# Editing a nanobody against a bacterial RelE/ParE family toxin

The surface this nanobody covers is formed by two helical segments, one near each end of the target chain, and the adjoining strands and loops. The target is a bacterial type II toxin of the RelE/ParE family.

Target sequence: MNGKRITIVETSVFTRRVEKLLNAEEREALVDYLAANPEAGDVMEDLGGIRKVRFAAKGKGKSGGARVIYFYHSDATPLYALTIYAKNEKADLSGDDRKAMRAVVEAIKASWKSRR

Starting nanobody: QVQLQESGGGLVQAGGSLRLSCAASGNISLILIAGWYRQAPGKERELVASIPLLISPYYADSVKGRFTISRDNAKNTVYLQMNSLKPEDTAVYYCAADDLFGPRPRSGSDDDFDYWGQGTQVTVSS

The predicted pose of the binder on its target:
Amino acid sequence: MNGKRITIVETSVFTRRVEKLLNAEEREALVDYLAANPEAGDVMEDLGGIRKVRFAAKGKGKSGGARVIYFYHSDATPLYALTIYAKNEKADLSGDDRKAMRAVVEAIKASWKSRR
Amino acid sequence: QVQLQESGGGLVQAGGSLRLSCAASGNISLILIAGWYRQAPGKERELVASIPLLISPYYADSVKGRFTISRDNAKNTVYLQMNSLKPEDTAVYYCAADDLFGPRPRSGSDDDFDYWGQGTQVTVSS
């Protein structure tokens, strides 16, 4: 009932890649989708709030099936769009990928504590 | 302020190997994406390899199979392992990186990094 506008923060990785994968209309639709549906992505086990969601453009642009990796904790903090990739670019996450994602979550949470 | 410092360059004979390191220091949280560029005298700087978060590294066609980019997030350090070196690999090699909380690029260009190192010379003799 008490819906709030969710802030989307893009990392530079997401920004660089989304411009290569989606046109302007598709990017706007993706941002709107994440803001309206922050919990739509599947929670990735043991990564502290990282989610993965599929996004399909409406038949325009270069991407027919993109994966978005994002971090969402609650409506009191921003949603962090971490990266985006085409379905044929990466099949599974490695142990090194998981370490990197945990490091990102830790850095984000640390930034919240310094703002107390 | 973030500083990037390259090391590991030098003179090597063709067919040899070098390992470049790029250490980030200062007010840095986490290297989000890094790249190695090179510039030979009289030529434009070109992207050699990059390693974004969660995505397979990119390599220029001229170095595929010979160069490997890697990272150690705990040390905020990026590496370039260069094998089977050729005289045409001779150049100054630059590290570039974005921090997790740094400014975002204004475009999707791979050369729009926030921080750049001073460069390290690699010379491959025939």

Both chains are numbered sequentially, not by an antibody scheme. All structures and effects on binding described here are computed, not measured. Each round edits the baseline, the best design so far.

## Round 1: L53E and F113W

Binder Leu53, in CDR2, rests against target Ala100 and Val104, while Phe113, in CDR3, lies along target Arg16. With glutamate and tryptophan in their places, the design ranks far worse, and no reliable binding mode emerges. Placing a charge against nonpolar residues is a plausible cause, though the bulkier ring may contribute.

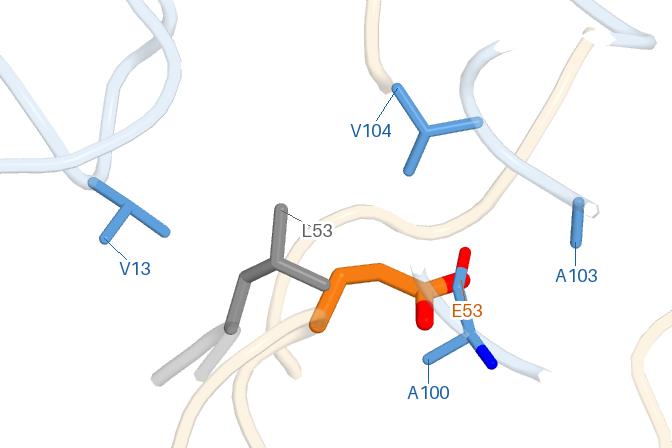
L53E beside target Val13, Ala100, Ala103 and Val104, with the old side chain gray, the new one orange and target residues blue. Only one of the repeated predictions is pictured each time, with dashes for its possible hydrogen bonds; some don't hold up in repeat predictions, and the text doesn't count them.

## Round 2: D98Q and G108N

In CDR3, Asp98 hydrogen-bonds to target Ser12 and forms a salt bridge with Arg16, and the Gly108 backbone bonds to target Glu19. The calculation strongly disfavors the paired edits and cannot place the nanobody with certainty. Glutamine lacks the charge a salt bridge needs, which may matter, but the edits' effects cannot be separated.

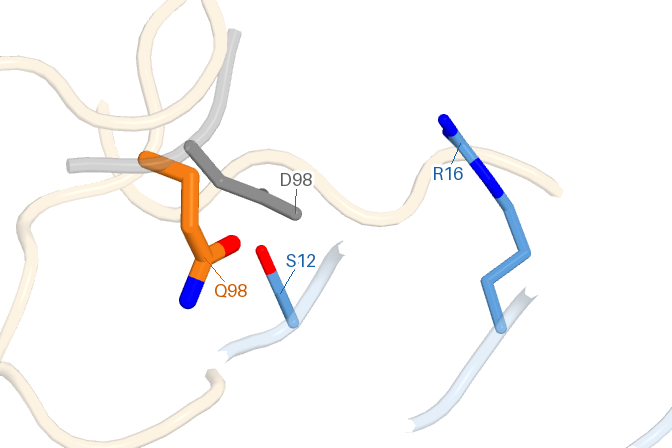
D98Q with target Ser12 and Arg16.

## Round 3: F101Y and P105V

Both edits fall in CDR3, where Phe101 covers target Ala107, Ile108 and Ser111, and Pro105 sits against target Ser12, Thr15 and Arg16. Together they are predicted to diminish binding. Tyr101 hydrogen-bonds to the target's Ala107 backbone but leaves Ile108, and Val105 has no lasting partner. The new bond probably fails to repay the lost packing.

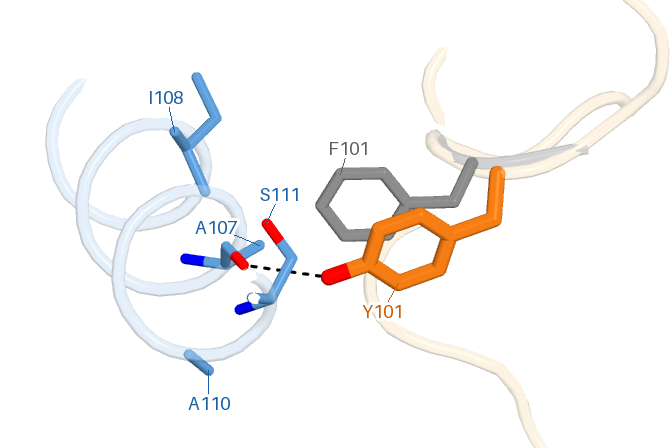
F101Y with target Ala107, Ile108, Ala110 and Ser111.

## Round 4: L54G and I55V

This round shortens neighboring CDR2 side chains: Leu54, which contacts target Ile69, Thr83, Asp97 and Met101, and Ile55, which meets target Arg17. The variant is expected to be a much weaker binder, and its position on the target is unresolved. Glycine presumably leaves the leucine's hydrophobic site empty, though valine may share the cost.

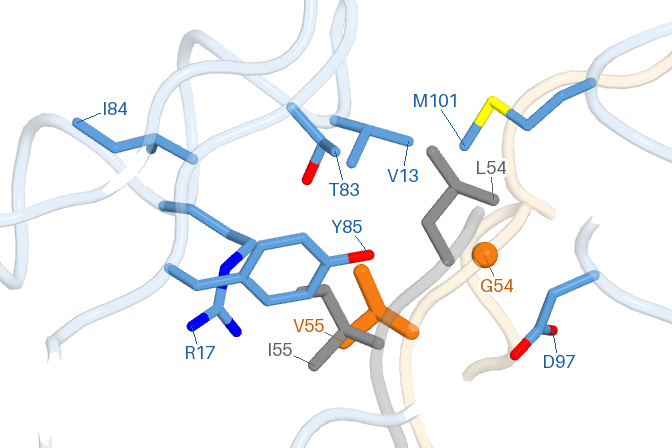
L54G and I55V amid target Val13, Arg17, Thr83, Tyr85, Asp97 and Met101.

## Round 5: L30P and R106K

Leu30, in CDR1, touches target Ala103 and Val104, and Arg106, in CDR3, only grazes target Glu19. The edited design ranks better and becomes the baseline, carrying both edits forward. Pro30 keeps the leucine's partners and adds target Ala107, while Lys106 settles against target Ser12. Binder Leu54 also reaches target Leu93. Proline's compact ring may suit this alanine-rich helical face, but neither edit is tested alone.

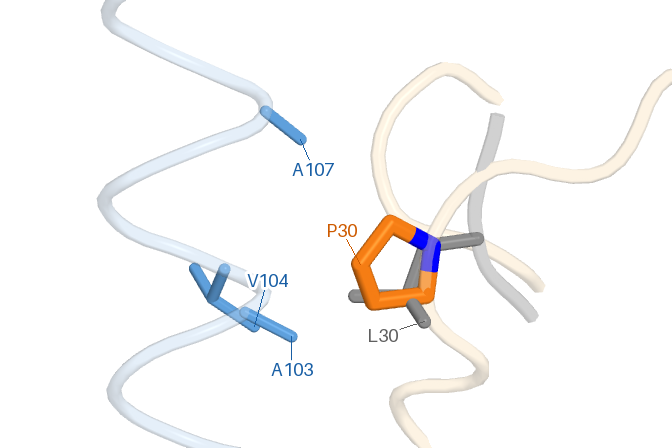
L30P with target Ala103, Val104 and Ala107.

## Round 6: P30L and L53N

Pro30, lying against target Ala103, Val104 and Ala107, reverts to leucine, and Leu53, now against target Met101, becomes asparagine. The combination is expected to hurt binding badly. Leu30 gives up target Ala107, Asn53 meets target Ala100 instead of Met101, and neighboring Leu54 slips off target Ile69 and Leu93. As in round 1, a polar residue at 53 may be ill suited to its hydrophobic surroundings, although the reversion confounds this reading.

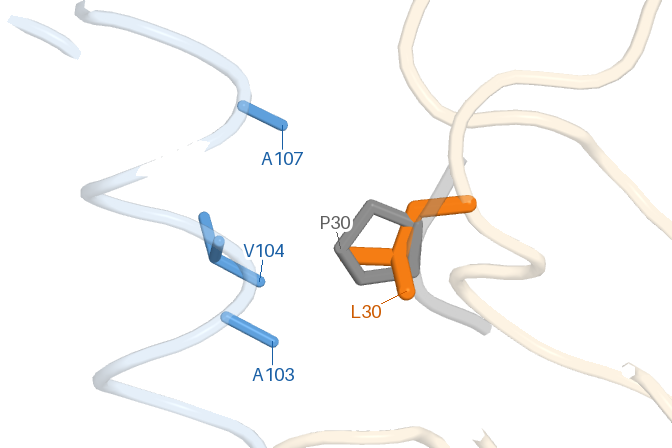
P30L with target Ala103, Val104 and Ala107.

## Round 7: P52V and L54I

In CDR2, Pro52 contacts target Val13, and Leu54 contacts target Ile69, Thr83, Leu93 and Met101. Substituting valine and isoleucine leaves the ranking about the same, so the baseline stands. Val52 merely brushes target Val13 and Arg17. Ile54 trades target Thr83 for Tyr85, keeps its other partners and adds a backbone hydrogen bond to target Asp97. Gains and losses appear to balance.

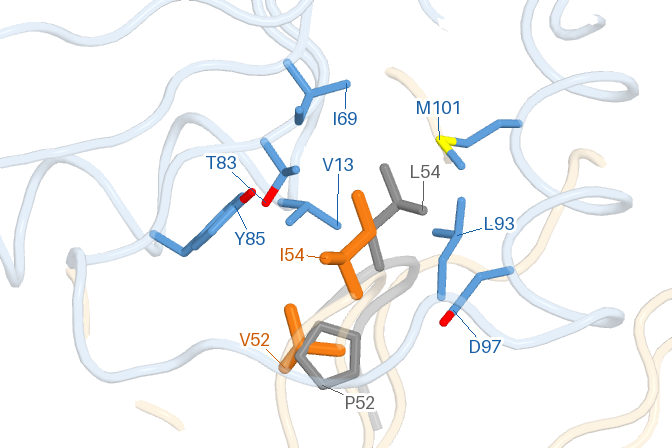
L54I and P52V amid target Val13, Ile69, Tyr85, Leu93, Asp97 and Met101.

## Round 8: G108R

Arginine replaces CDR3 Gly108, whose backbone bonds to target Glu19. Predicted binding is essentially unchanged, and the edit is not kept. Arg108 lies against target Thr15 and forms a salt bridge with Glu19, but it also approaches target Arg27, whose like charge may cancel the benefit.

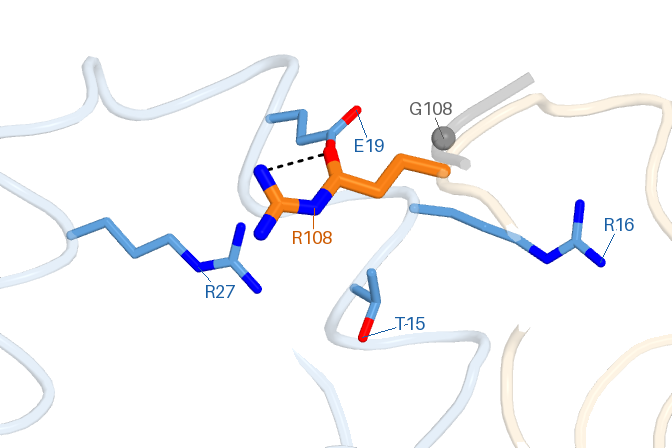
G108R with target Thr15, Arg16, Glu19 and Arg27.

## Round 9: I55L and F101Y

Binder Ile55 lies against target Arg17 and Tyr85, and Phe101 against target Ala107, Ile108 and Ser111. This pair of edits is disfavored by the calculation. Leu55 retains its partners and adds target Ala91, whereas Tyr101 again bonds to the target's Ala107 backbone and loses Ile108. The repetition casts suspicion on the tyrosine hydroxyl, without isolating it.

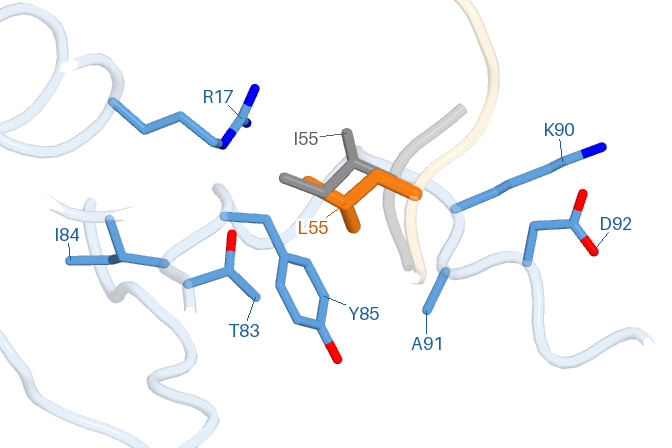
I55L with target Arg17, Tyr85, Lys90 and Ala91.

## Round 10: I55Y and D98H

Tyrosine replaces binder Ile55, beside target Arg17 and Tyr85, and histidine replaces Asp98, the partner of target Ser12 and Arg16. The design ranks far worse, with no trustworthy model of the complex. Removing the negative charge at 98 is a likely factor, as in round 2, but a ring at 55 could also crowd the interface.

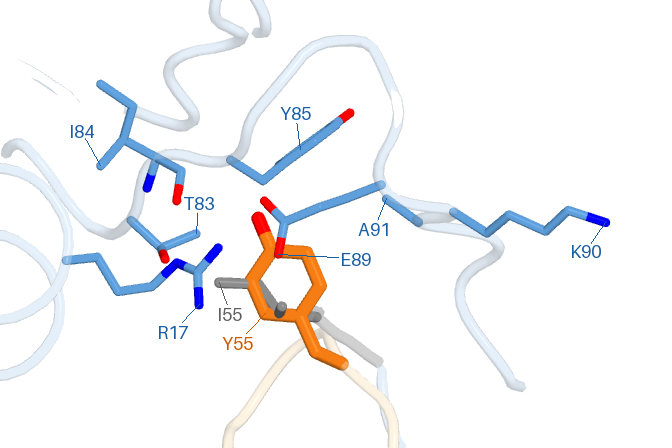
I55Y with target Arg17, Tyr85, Glu89, Lys90 and Ala91.

## Round 11: P103R

CDR3 Pro103 has no persistent contact with the target. Arginine here is expected neither to help nor to hurt appreciably, and the baseline is retained. The new side chain finds no stable partner either, which probably explains the indifference.

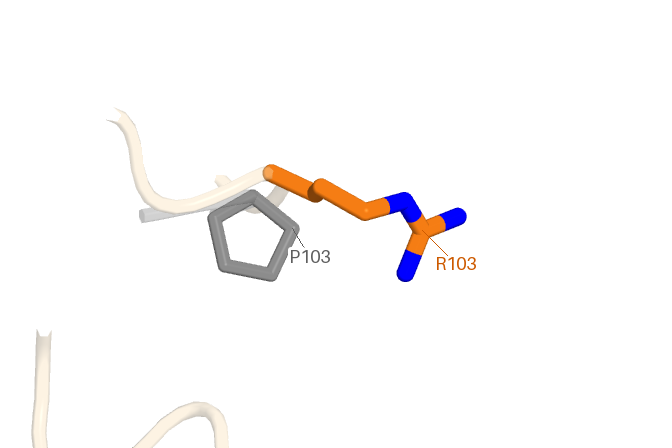
P103R, with no target residue near enough to be drawn.

## Round 12: F113E

Binder Phe113, whose ring lies along target Arg16, becomes glutamate. The result is expected to be a weaker binder. Despite its complementary charge, Glu113 makes only glancing contact with the arginine. An aromatic face, which can engage a cation, seems more useful here than an acid that forms no salt bridge.

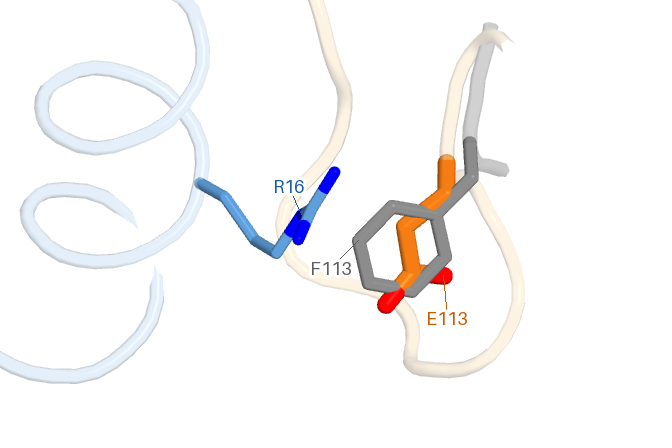
F113E with target Arg16.

## Round 13: I33A

CDR1 Ile33, which presses against target Val13, is trimmed to alanine. The edit is predicted to boost binding and joins the baseline. Ala33 hardly reaches the valine, and the nanobody shifts: Leu53 gains target Leu82 and Thr83, and Ile55 exchanges target Arg17 for Glu89. Hydrogen bonds from binder Asp98 to target Ser12 and from binder Ser109 to target Arg16 are lost. Removing bulk may let CDR2 seat better against the target's strands.

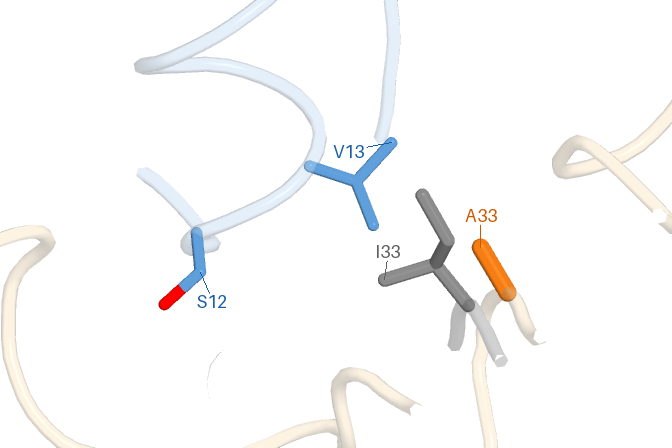
I33A with target Ser12 and Val13.

## Round 14: L54F

Binder Leu54 now contacts target Ile69, Leu93 and Met101. With phenylalanine there, the design ranks about level with the baseline, which stays. Phe54 keeps those partners, adds target Met44 and Tyr85, and makes a main-chain hydrogen bond with target Asp92. The site appears to accept a larger hydrophobic group without rewarding it.

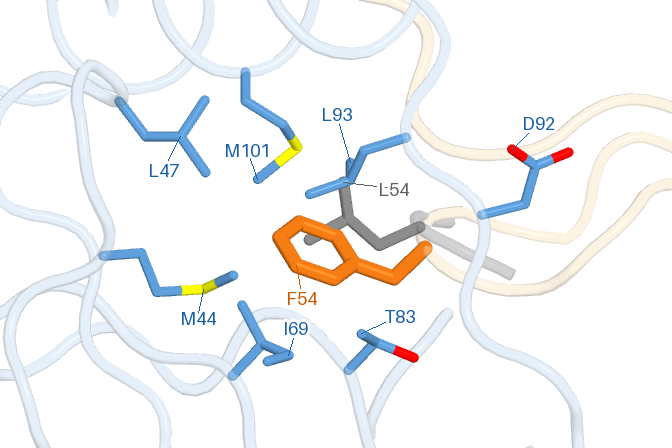
L54F amid target Met44, Leu47, Ile69, Asp92, Leu93 and Met101.

## Round 15: G102I

CDR3 Gly102 makes only marginal contact with target Ser12. The calculation heavily disfavors isoleucine in its place. The new residue's own contact is equally faint and does not explain the result, but binder Pro103 and Pro105 both lose target Ser12, and Leu53 loses target Leu82. The loop may need a backbone shape that glycine allows and a branched residue resists.

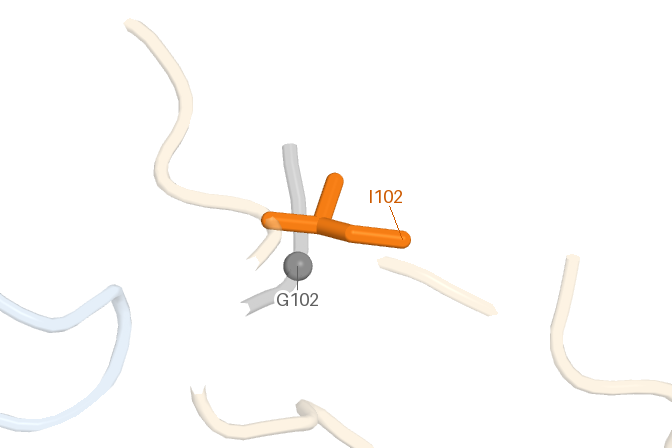
G102I, with no target residue close enough to be shown.

## The final design

The best design overall is that of round 13, carrying L30P, I33A and R106K. It ranks far better than the starting nanobody, and its interface is predicted with confidence.

Final sequence: QVQLQESGGGLVQAGGSLRLSCAASGNISPILAAGWYRQAPGKERELVASIPLLISPYYADSVKGRFTISRDNAKNTVYLQMNSLKPEDTAVYYCAADDLFGPRPKSGSDDDFDYWGQGTQVTVSS

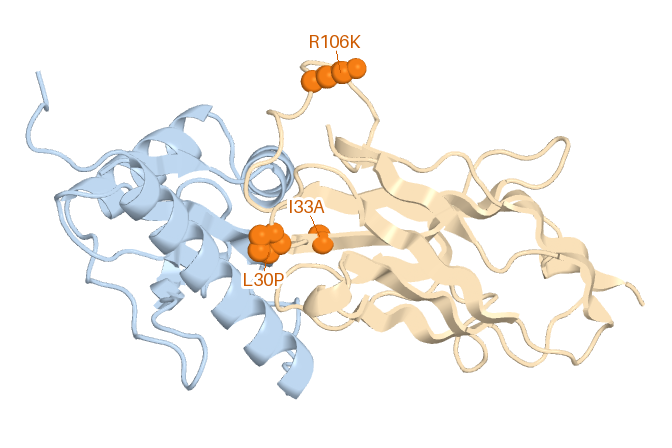
The final complex, with the target pale blue, the binder pale orange and the side chains that differ from the start as orange spheres.

## What this target wants from a binder

The predictions favor hydrophobic side chains at binder positions 53 and 54, covering target Ile69, Leu82, Thr83, Leu93 and Met101. Leucine serves at both, and 54 also tolerates phenylalanine or, alongside P52V, isoleucine. Along the target's C-terminal helix, the favored design sets Pro30, Leu100 and Phe101 against the face bearing Val104, Ala107, Ile108 and Ser111. At the N-terminal helix, the predictions favor a small residue at binder 33 near target Val13, and an acid at 98 and phenylalanine at 113 near target Arg16. Glycine at 102 and proline at 105 appear to keep CDR3 against target Ser12.

Single edits argue against isoleucine at 102 and glutamate at 113, and show no predicted gain from arginine at 103 or 108. Paired edits warn, less conclusively, against polar residues at 53, glycine at 54, tyrosine at 101 and losing the charge at 98.